# Side-chain replacements in a minibinder against a Bacteroidota LysM domain/BON superfamily protein

The target was a LysM domain/BON superfamily protein from Bacteroidota.

Target sequence: MSVQNKYADLVAEAHRLEVADLQVREKDNVLYIDGTTKSTSDKDKLWETYSKIDPDFRSADVVLNLAVAEGASTEYTVASGDSLSKIGKAHGVSWQAIYEANKDIIKNPDLIQAGWKLKIPAK

Starting binder: SKISLKELEEKVEEILKKQGNKEQEHIFKQLLRMIEKGKVSDIDIVRIQLKKFNFPDEAIKIIIDFLKN

Predicted structure:
């Protein structure tokens, strides 16, 4: 079975998610998938699909080089001692933009907890 | 004695960035995700795959030592 056939469902999902600049190539029985997903969530979906096909790192026959779109939110896990202001400064966005993108999680912008996964909008 | 998954990530990524080989960095991130989900069961297979992608011996040792603990 070729790596193209083995990972047909993964490639189909990349097309369904409308991965930008999607390139699929094979070299030495390793499938290389490059592209830009619309969101971190879409990137995670592609990772999950890969892990179902090669569940134990047994073949390691896919390289996923996936970026997240410049205008899409990225995911940041809050560290101890973080504030929205510090996170915003580090990512080049305002803390208000981060707060607005995460109102489903953040009820008080002065009170964020380590371990929270925040959407960081593009600048 | 046992390092955390985050410490493993930091130590190995530092080594791989010095190599300048983006393929190794991507393969390691794939391995980390599988370790995090408890999907890695055969250390010898991991060693074979890391050698296939030309990981430095130092990085392989750190990864294998982590998996043994």
């Amino acid at each position: 079975m070729s790596v193209q056939n083995k990972y047909a469902d993964l490639v189909a999902e990349a097309h369904r998610l409308e991965v930008a600049d999607l390139q699929v190539r094979e070299k030495d029985n390793v499938l290389y998938i490059d592209g830009t997903t619309k969101s971190t969530s879409d990137k995670d979906k592609l990772w999950e699909t890969y892990s179902k096909i090669d569940p134990d790192f047994r073949s390691a026959d896919v390289v996923l080089n996936l970026a997240v779109a410049e205008g899409a939110s990225t995911e940041y896990t809050v560290a101890s001692g973080d504030s929205l202001s510090k996170i915003g400064k580090a990512h080049g966005v305002s803390w208000q933009a981060i707060y607005e993108a995460n109102k489903d999680i953040i009820k008080n912008p002065d009170l964020i907890q380590a371990g929270w996964k925040l959407k960081i909008p593009a600048k | 004695s046992k390092i955390s998954l985050k410490e493993l990530e930091e130590k190995v990524e530092e080594i791989l960035k010095k190599q300048g080989n983006k393929e190794q960095e991507h393969i390691f991130k794939q391995l980390l995700r599988m370790i995090e989900k408890g999907k890695v069961s055969d250390i010898d297979i991991v060693r074979i795959q890391l050698k296939k992608f030309n990981f430095p011996d130092e990085a392989i040792k750190i990864i294998i030592d982590f998996l043994k603990n």

Nothing here was measured at the bench: the structures and all effects on binding were computed.

## Step 1: L31A

The replacement L31A, in the binder's second helix, decreased predicted affinity. Neither the starting binder nor the variant could be placed reliably on the target, so contacts could not explain the result. The starting binder remained the parent sequence, on which the next replacement was made.

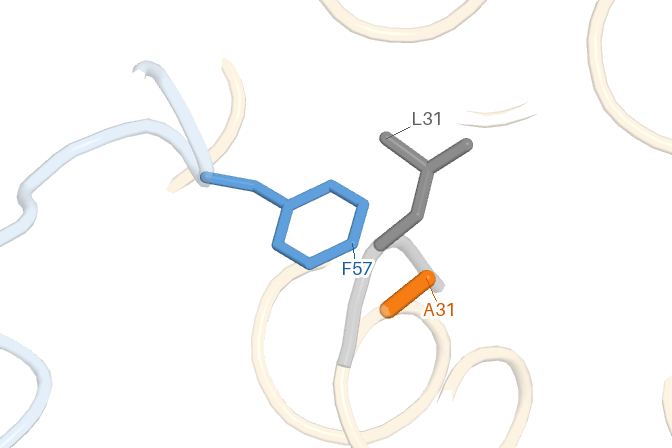
L31A near target Phe57, with the old side chain in gray, the new one in orange and the target in blue. The close-ups each come from a single predicted structure, whose polar contacts are dashed; some don't hold up in repeat predictions, and the text doesn't count them.

## Step 2: H26F

H26F, in the same helix, was computed to be unfavorable and was dropped. It exchanged a polar ring for a larger, nonpolar one, but the binding mode was uncertain with either, leaving no structural explanation.

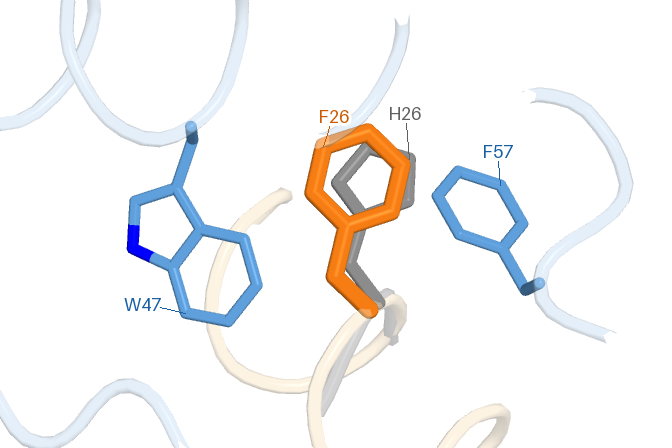
H26F with target Trp47 and Phe57, the old binder superimposed on the new pose.

## Step 3: R33W

With R33W, also in the second helix, predicted affinity increased greatly. The binder had lacked a well-defined position with Arg33, whereas now its Trp33 rested against Trp47 and Glu48 on a target helix.

An indole offers a broad, rigid face to another aromatic ring and to the methylene groups of a glutamate. It plausibly provided an anchor that the flexible arginine had not. R33W entered the parent sequence.

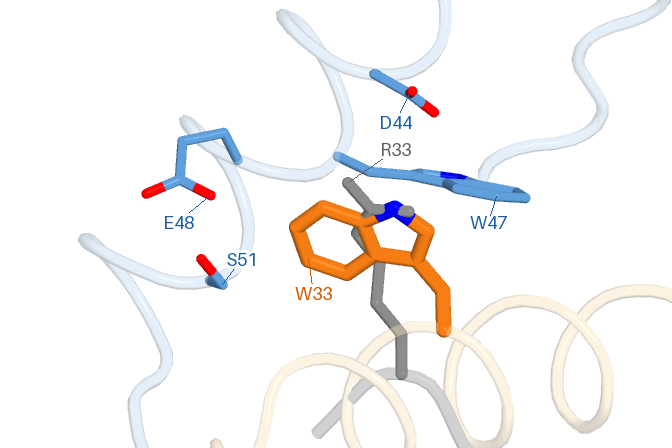
R33W with target Asp44, Trp47, Glu48 and Ser51.

## Step 4: F53Y

F53Y, in the third helix, was computed to be favorable. The binder's Phe53 had leaned on target Val63. Tyr53 preserved that contact, reached target Ala60 and formed a hydrogen bond to its backbone.

The likely benefit was that the added hydroxyl found a partner in a target loop while the ring went on covering nonpolar surface. F53Y was carried forward with R33W.

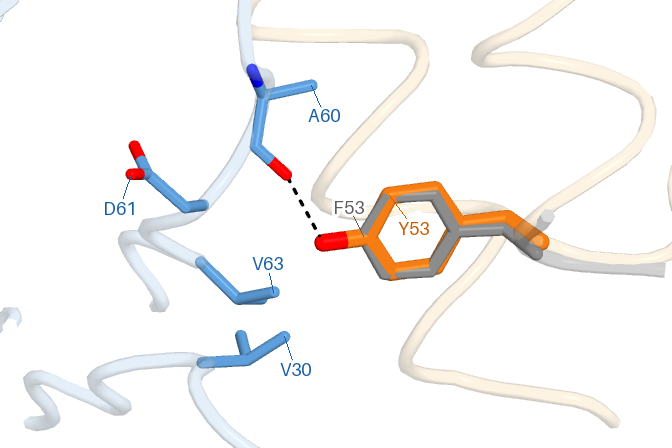
F53Y with target Val30, Ala60, Asp61 and Val63.

## Step 5: K29L and Q30L

Making K29L and Q30L together in the second helix decreased predicted affinity. Binder Leu29 sat against target Trp47, which Lys29 had only grazed. Binder Gln30 had contacted target Val63 and Leu64 and hydrogen-bonded to the backbone of Val62 and Leu64, while Leu30 lay against target Trp47, Tyr50 and Phe57 instead. The binder's Met34 also lost contact with target Asp56.

A leucine side chain cannot satisfy the exposed backbone of a strand, so the lost hydrogen bonds probably outweighed the new nonpolar contacts. Neither replacement was tested alone, and neither was kept.

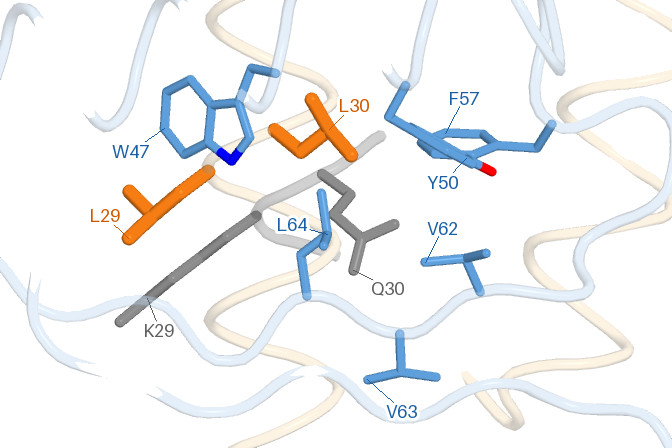
K29L and Q30L with target Trp47, Tyr50, Phe57, Val62, Val63 and Leu64.

## Step 6: D42H

D42H, in the loop before the third helix, left predicted affinity about the same. Binder Asp42 had no consistent partner on the target, and His42 only brushed target Asp56. Meanwhile, a hydrogen bond from binder Lys39 to target Ser51 disappeared. These changes were apparently minor or offsetting, and the parent sequence kept Asp42.

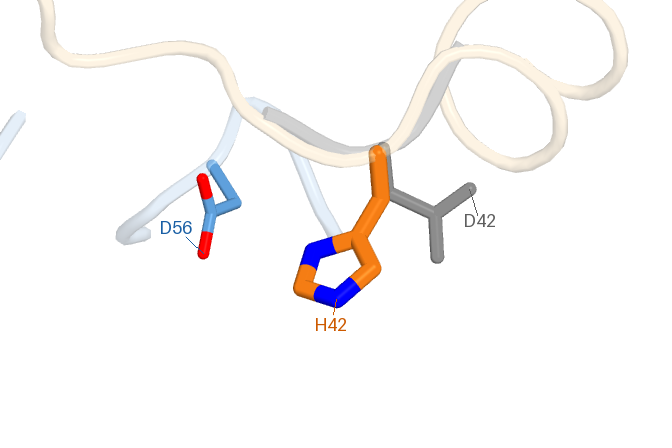
D42H beside target Asp56.

## Step 7: M34E and K52A

Predicted affinity decreased sharply when M34E in the second helix was paired with K52A in the third. Binder Met34 had nestled among target Tyr50, Ser51, Asp56 and Phe57, and binder Lys52 had hydrogen-bonded to the backbone of target Ser59 and Ala60. The variant no longer had a reliable binding mode.

Glutamate would bring a negative charge between aromatic rings and close to an aspartate, while alanine would remove the lysine's hydrogen bonds. Either could have been costly, and their shares could not be separated. Both were discarded.

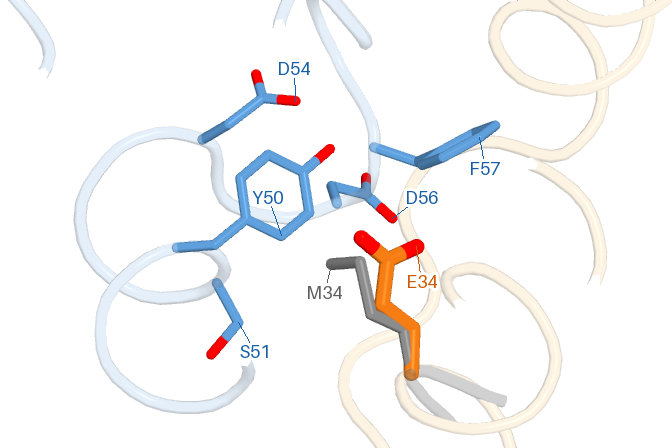
M34E with target Tyr50, Ser51, Asp54, Asp56 and Phe57, the variant superimposed on the earlier design's pose.

## Step 8: H26L and K29E

The second-helix pair H26L and K29E increased predicted affinity. Binder His26 had touched and hydrogen-bonded to target Asn65. Leu26 gave up the bond but lay across both Val63 and Asn65 on the target strand. Where binder Lys29 had only skimmed target Trp47, Glu29 settled against it and formed a salt bridge with target Lys43.

An acid should suit the neighborhood of that lysine, and leucine should suit the valine, but neither replacement could be credited alone. H26F had been unfavorable in the starting binder, so hydrophobicity by itself was not a safe rule for position 26. Both replacements joined the parent sequence.

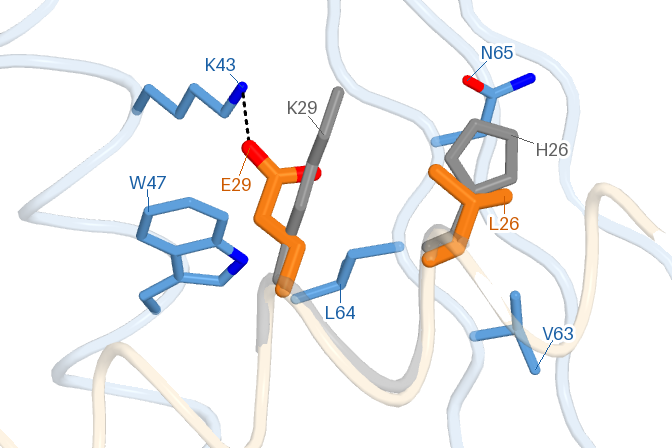
H26L and K29E with target Lys43, Trp47, Val63, Leu64 and Asn65.

## Step 9: Q49N

Q49N, in the third helix, was computed to be roughly neutral. Binder Gln49 had contacted target Phe57, Ser59 and Ala60 and hydrogen-bonded to the backbone of Arg58. The shorter Asn49 lost the Ser59 contact, retained the others and added a hydrogen bond to the Phe57 backbone. Either amide seemed able to serve this target loop, and Gln49 stayed.

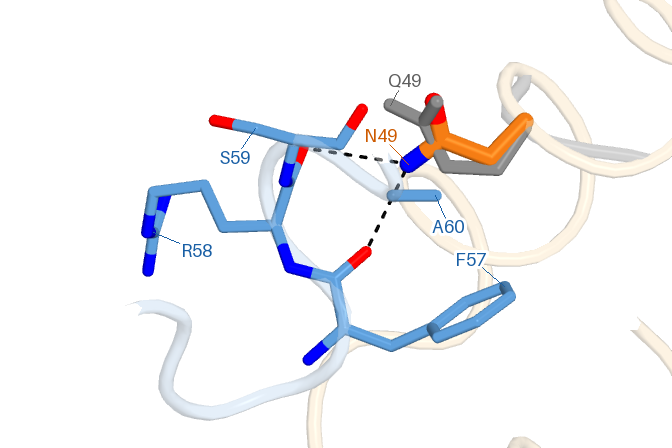
Q49N with target Phe57, Arg58, Ser59 and Ala60.

## Step 10: E23V

Predicted affinity hardly moved with E23V, near the start of the second helix. Binder Glu23 had rested on target Tyr32 and hydrogen-bonded to it, whereas Val23 contacted target Val63. Trading the polar interaction for a nonpolar one apparently came out even, so the parent sequence was unchanged.

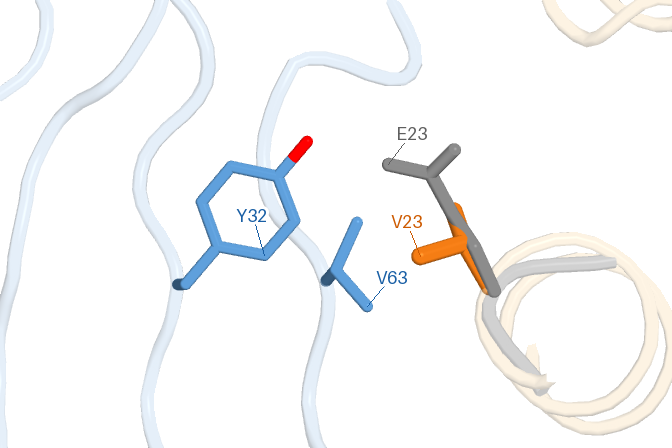
E23V with target Tyr32 and Val63.

## Step 11: Q49L

Q49L, in the third helix, decreased predicted affinity. Binder Leu49 touched the target loop from Phe57 through Ala60 but could not reproduce glutamine's hydrogen bond to the Arg58 backbone. The backbone of binder Ser41 also lost its bond to target Asp56, and binder Lys52 lost its bonds to the backbone of target Ser59 and Ala60.

Given that asparagine had been tolerated, an amide here probably helped hold the surrounding polar network in register. Gln49 was retained.

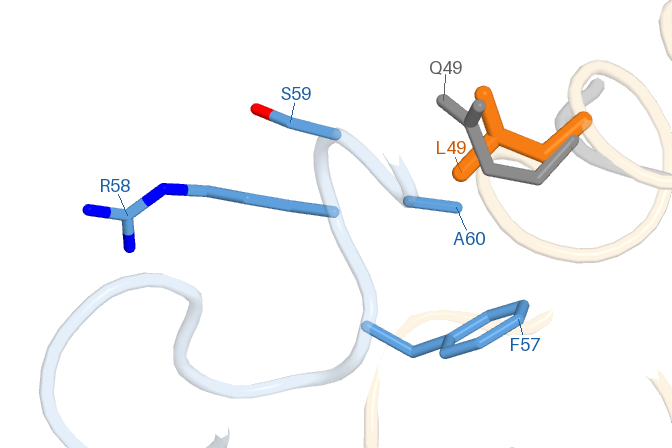
Q49L with target Phe57, Arg58, Ser59 and Ala60.

## Step 12: Q49M and K52L

Together, the third-helix replacements Q49M and K52L were computed to be unfavorable. Binder Met49 still contacted target Phe57, Ser59 and Ala60, but without the hydrogen bond to the Arg58 backbone. Binder Leu52 made no lasting contact, where lysine had bonded to the backbone of target Ser59 and Ala60.

The loss could not be assigned to one position, though it again suggested that this loop preferred hydrogen-bonding partners. The pair was dropped.

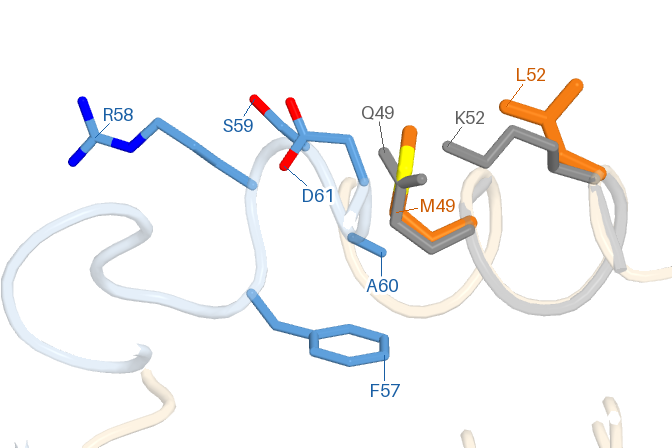
Q49M and K52L with target Phe57, Arg58, Ser59, Ala60 and Asp61.

## Step 13: I3M

I3M, in the binder's N-terminal loop, made no appreciable difference to predicted affinity. Neither side chain engaged the target persistently, which fit the neutral result. The parent sequence kept Ile3.

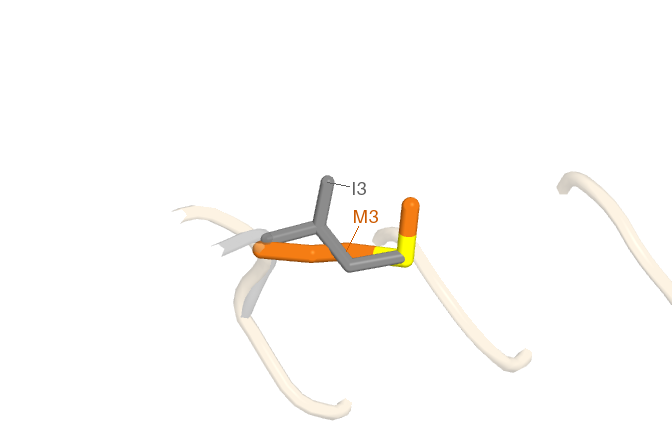
I3M with the old binder superimposed on the new pose and no target residue near enough to draw.

## Step 14: K11R and D42H

Combining K11R in the first helix with the loop replacement D42H left predicted affinity essentially level. Binder position 11 had no stable target contact as lysine or arginine. Binder Asp42 made only glancing contact with target Asp56 in this parent sequence, while His42 lay against it and formed hydrogen bonds through both backbone and side chain.

The added contacts brought no clear computed gain, perhaps because exposed polar groups already bond well to water. Neither replacement was adopted.

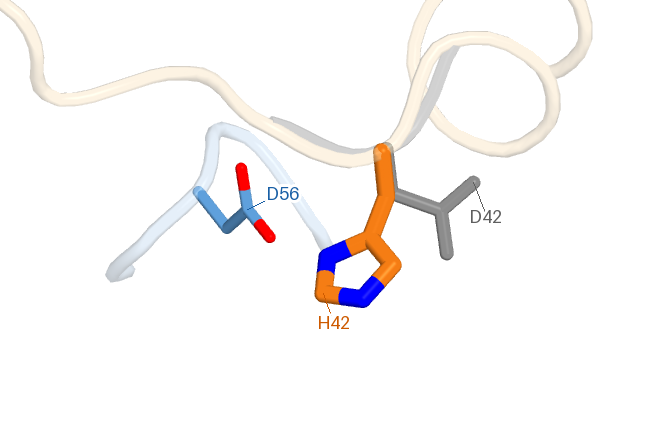
D42H beside target Asp56.

## Step 15: D42H

On its own in the same parent sequence, D42H was again computed to be about neutral. Binder His42 rested against target Asp56 more fully than aspartate had, but without the hydrogen bonds of the previous step, suggesting that those were not robust. Asp42 remained.

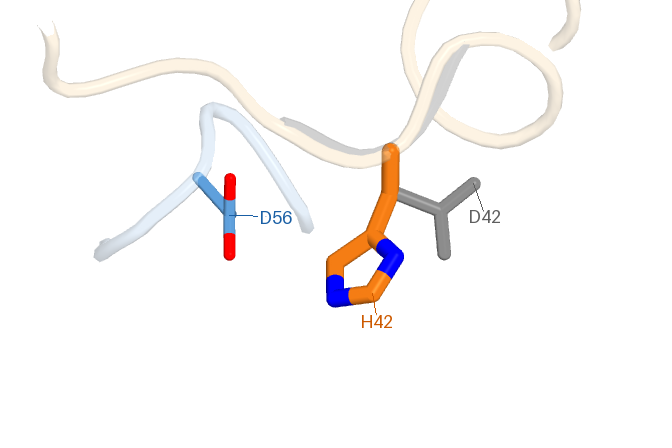
D42H beside target Asp56, the old binder superimposed on the new pose.

## Step 16: I27V

With I27V in the second helix, predicted affinity was practically unchanged. Binder Ile27 had sat against target Val63, and the smaller Val27 only just reached target Phe57 and Val63. The extra methyl group of isoleucine seemed to contribute little, and the replacement was not carried forward.

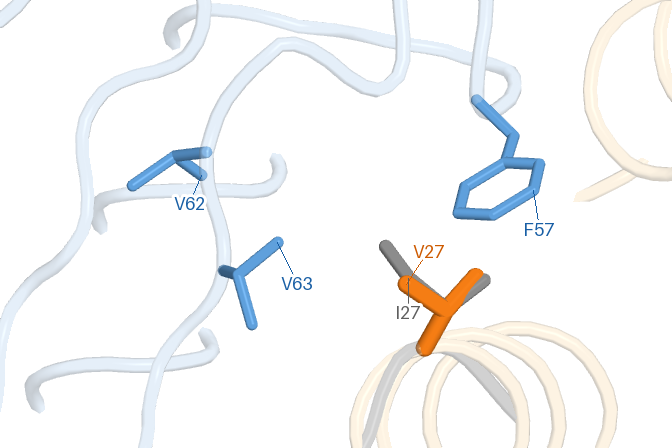
I27V with target Phe57, Val62 and Val63.

## The design with H26L, K29E, R33W and F53Y

The best design overall was the parent sequence from step 8. Its predicted affinity was far above that of the starting binder, and its interface was modelled with confidence.

Final binder: SKISLKELEEKVEEILKKQGNKEQELIFEQLLWMIEKGKVSDIDIVRIQLKKYNFPDEAIKIIIDFLKN

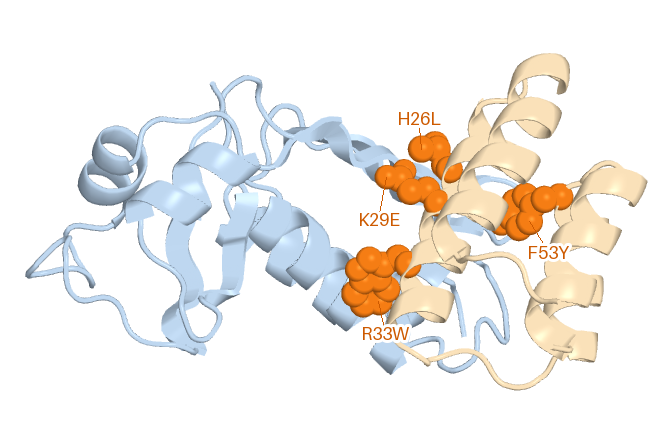
The whole final complex, with the target in pale blue, the binder in pale orange and side chains that differ from the start as orange spheres.

## What the predictions favored for this target

Against the target helix, the predictions favored tryptophan at binder position 33, the single replacement behind the largest computed gain. In the final model it covered target Trp47 and Glu48 and hydrogen-bonded to Asp44. Complementary charges flanked it, with binder Glu29 meeting target Lys43 and binder Lys39 meeting target Glu48.

Nonpolar binder residues covered the adjoining surface: Leu26 and Ile27 on target Val63, Leu31 on target Phe57, and Met34 on target Tyr50 and Phe57. The binder's Leu26 and Glu29 were supported only as a pair.

Along the target backbone from Arg58 to Leu64, the predictions favored hydrogen-bonding binder side chains: tyrosine at 53, glutamine or asparagine at 49 and, judging from paired replacements, glutamine at 30 and lysine at 52. The replacements tried at binder positions 3, 11, 23, 27 and 42 made little difference. The changes to avoid were exchanging those backbone partners for purely nonpolar side chains and, probably, placing an acid at position 34.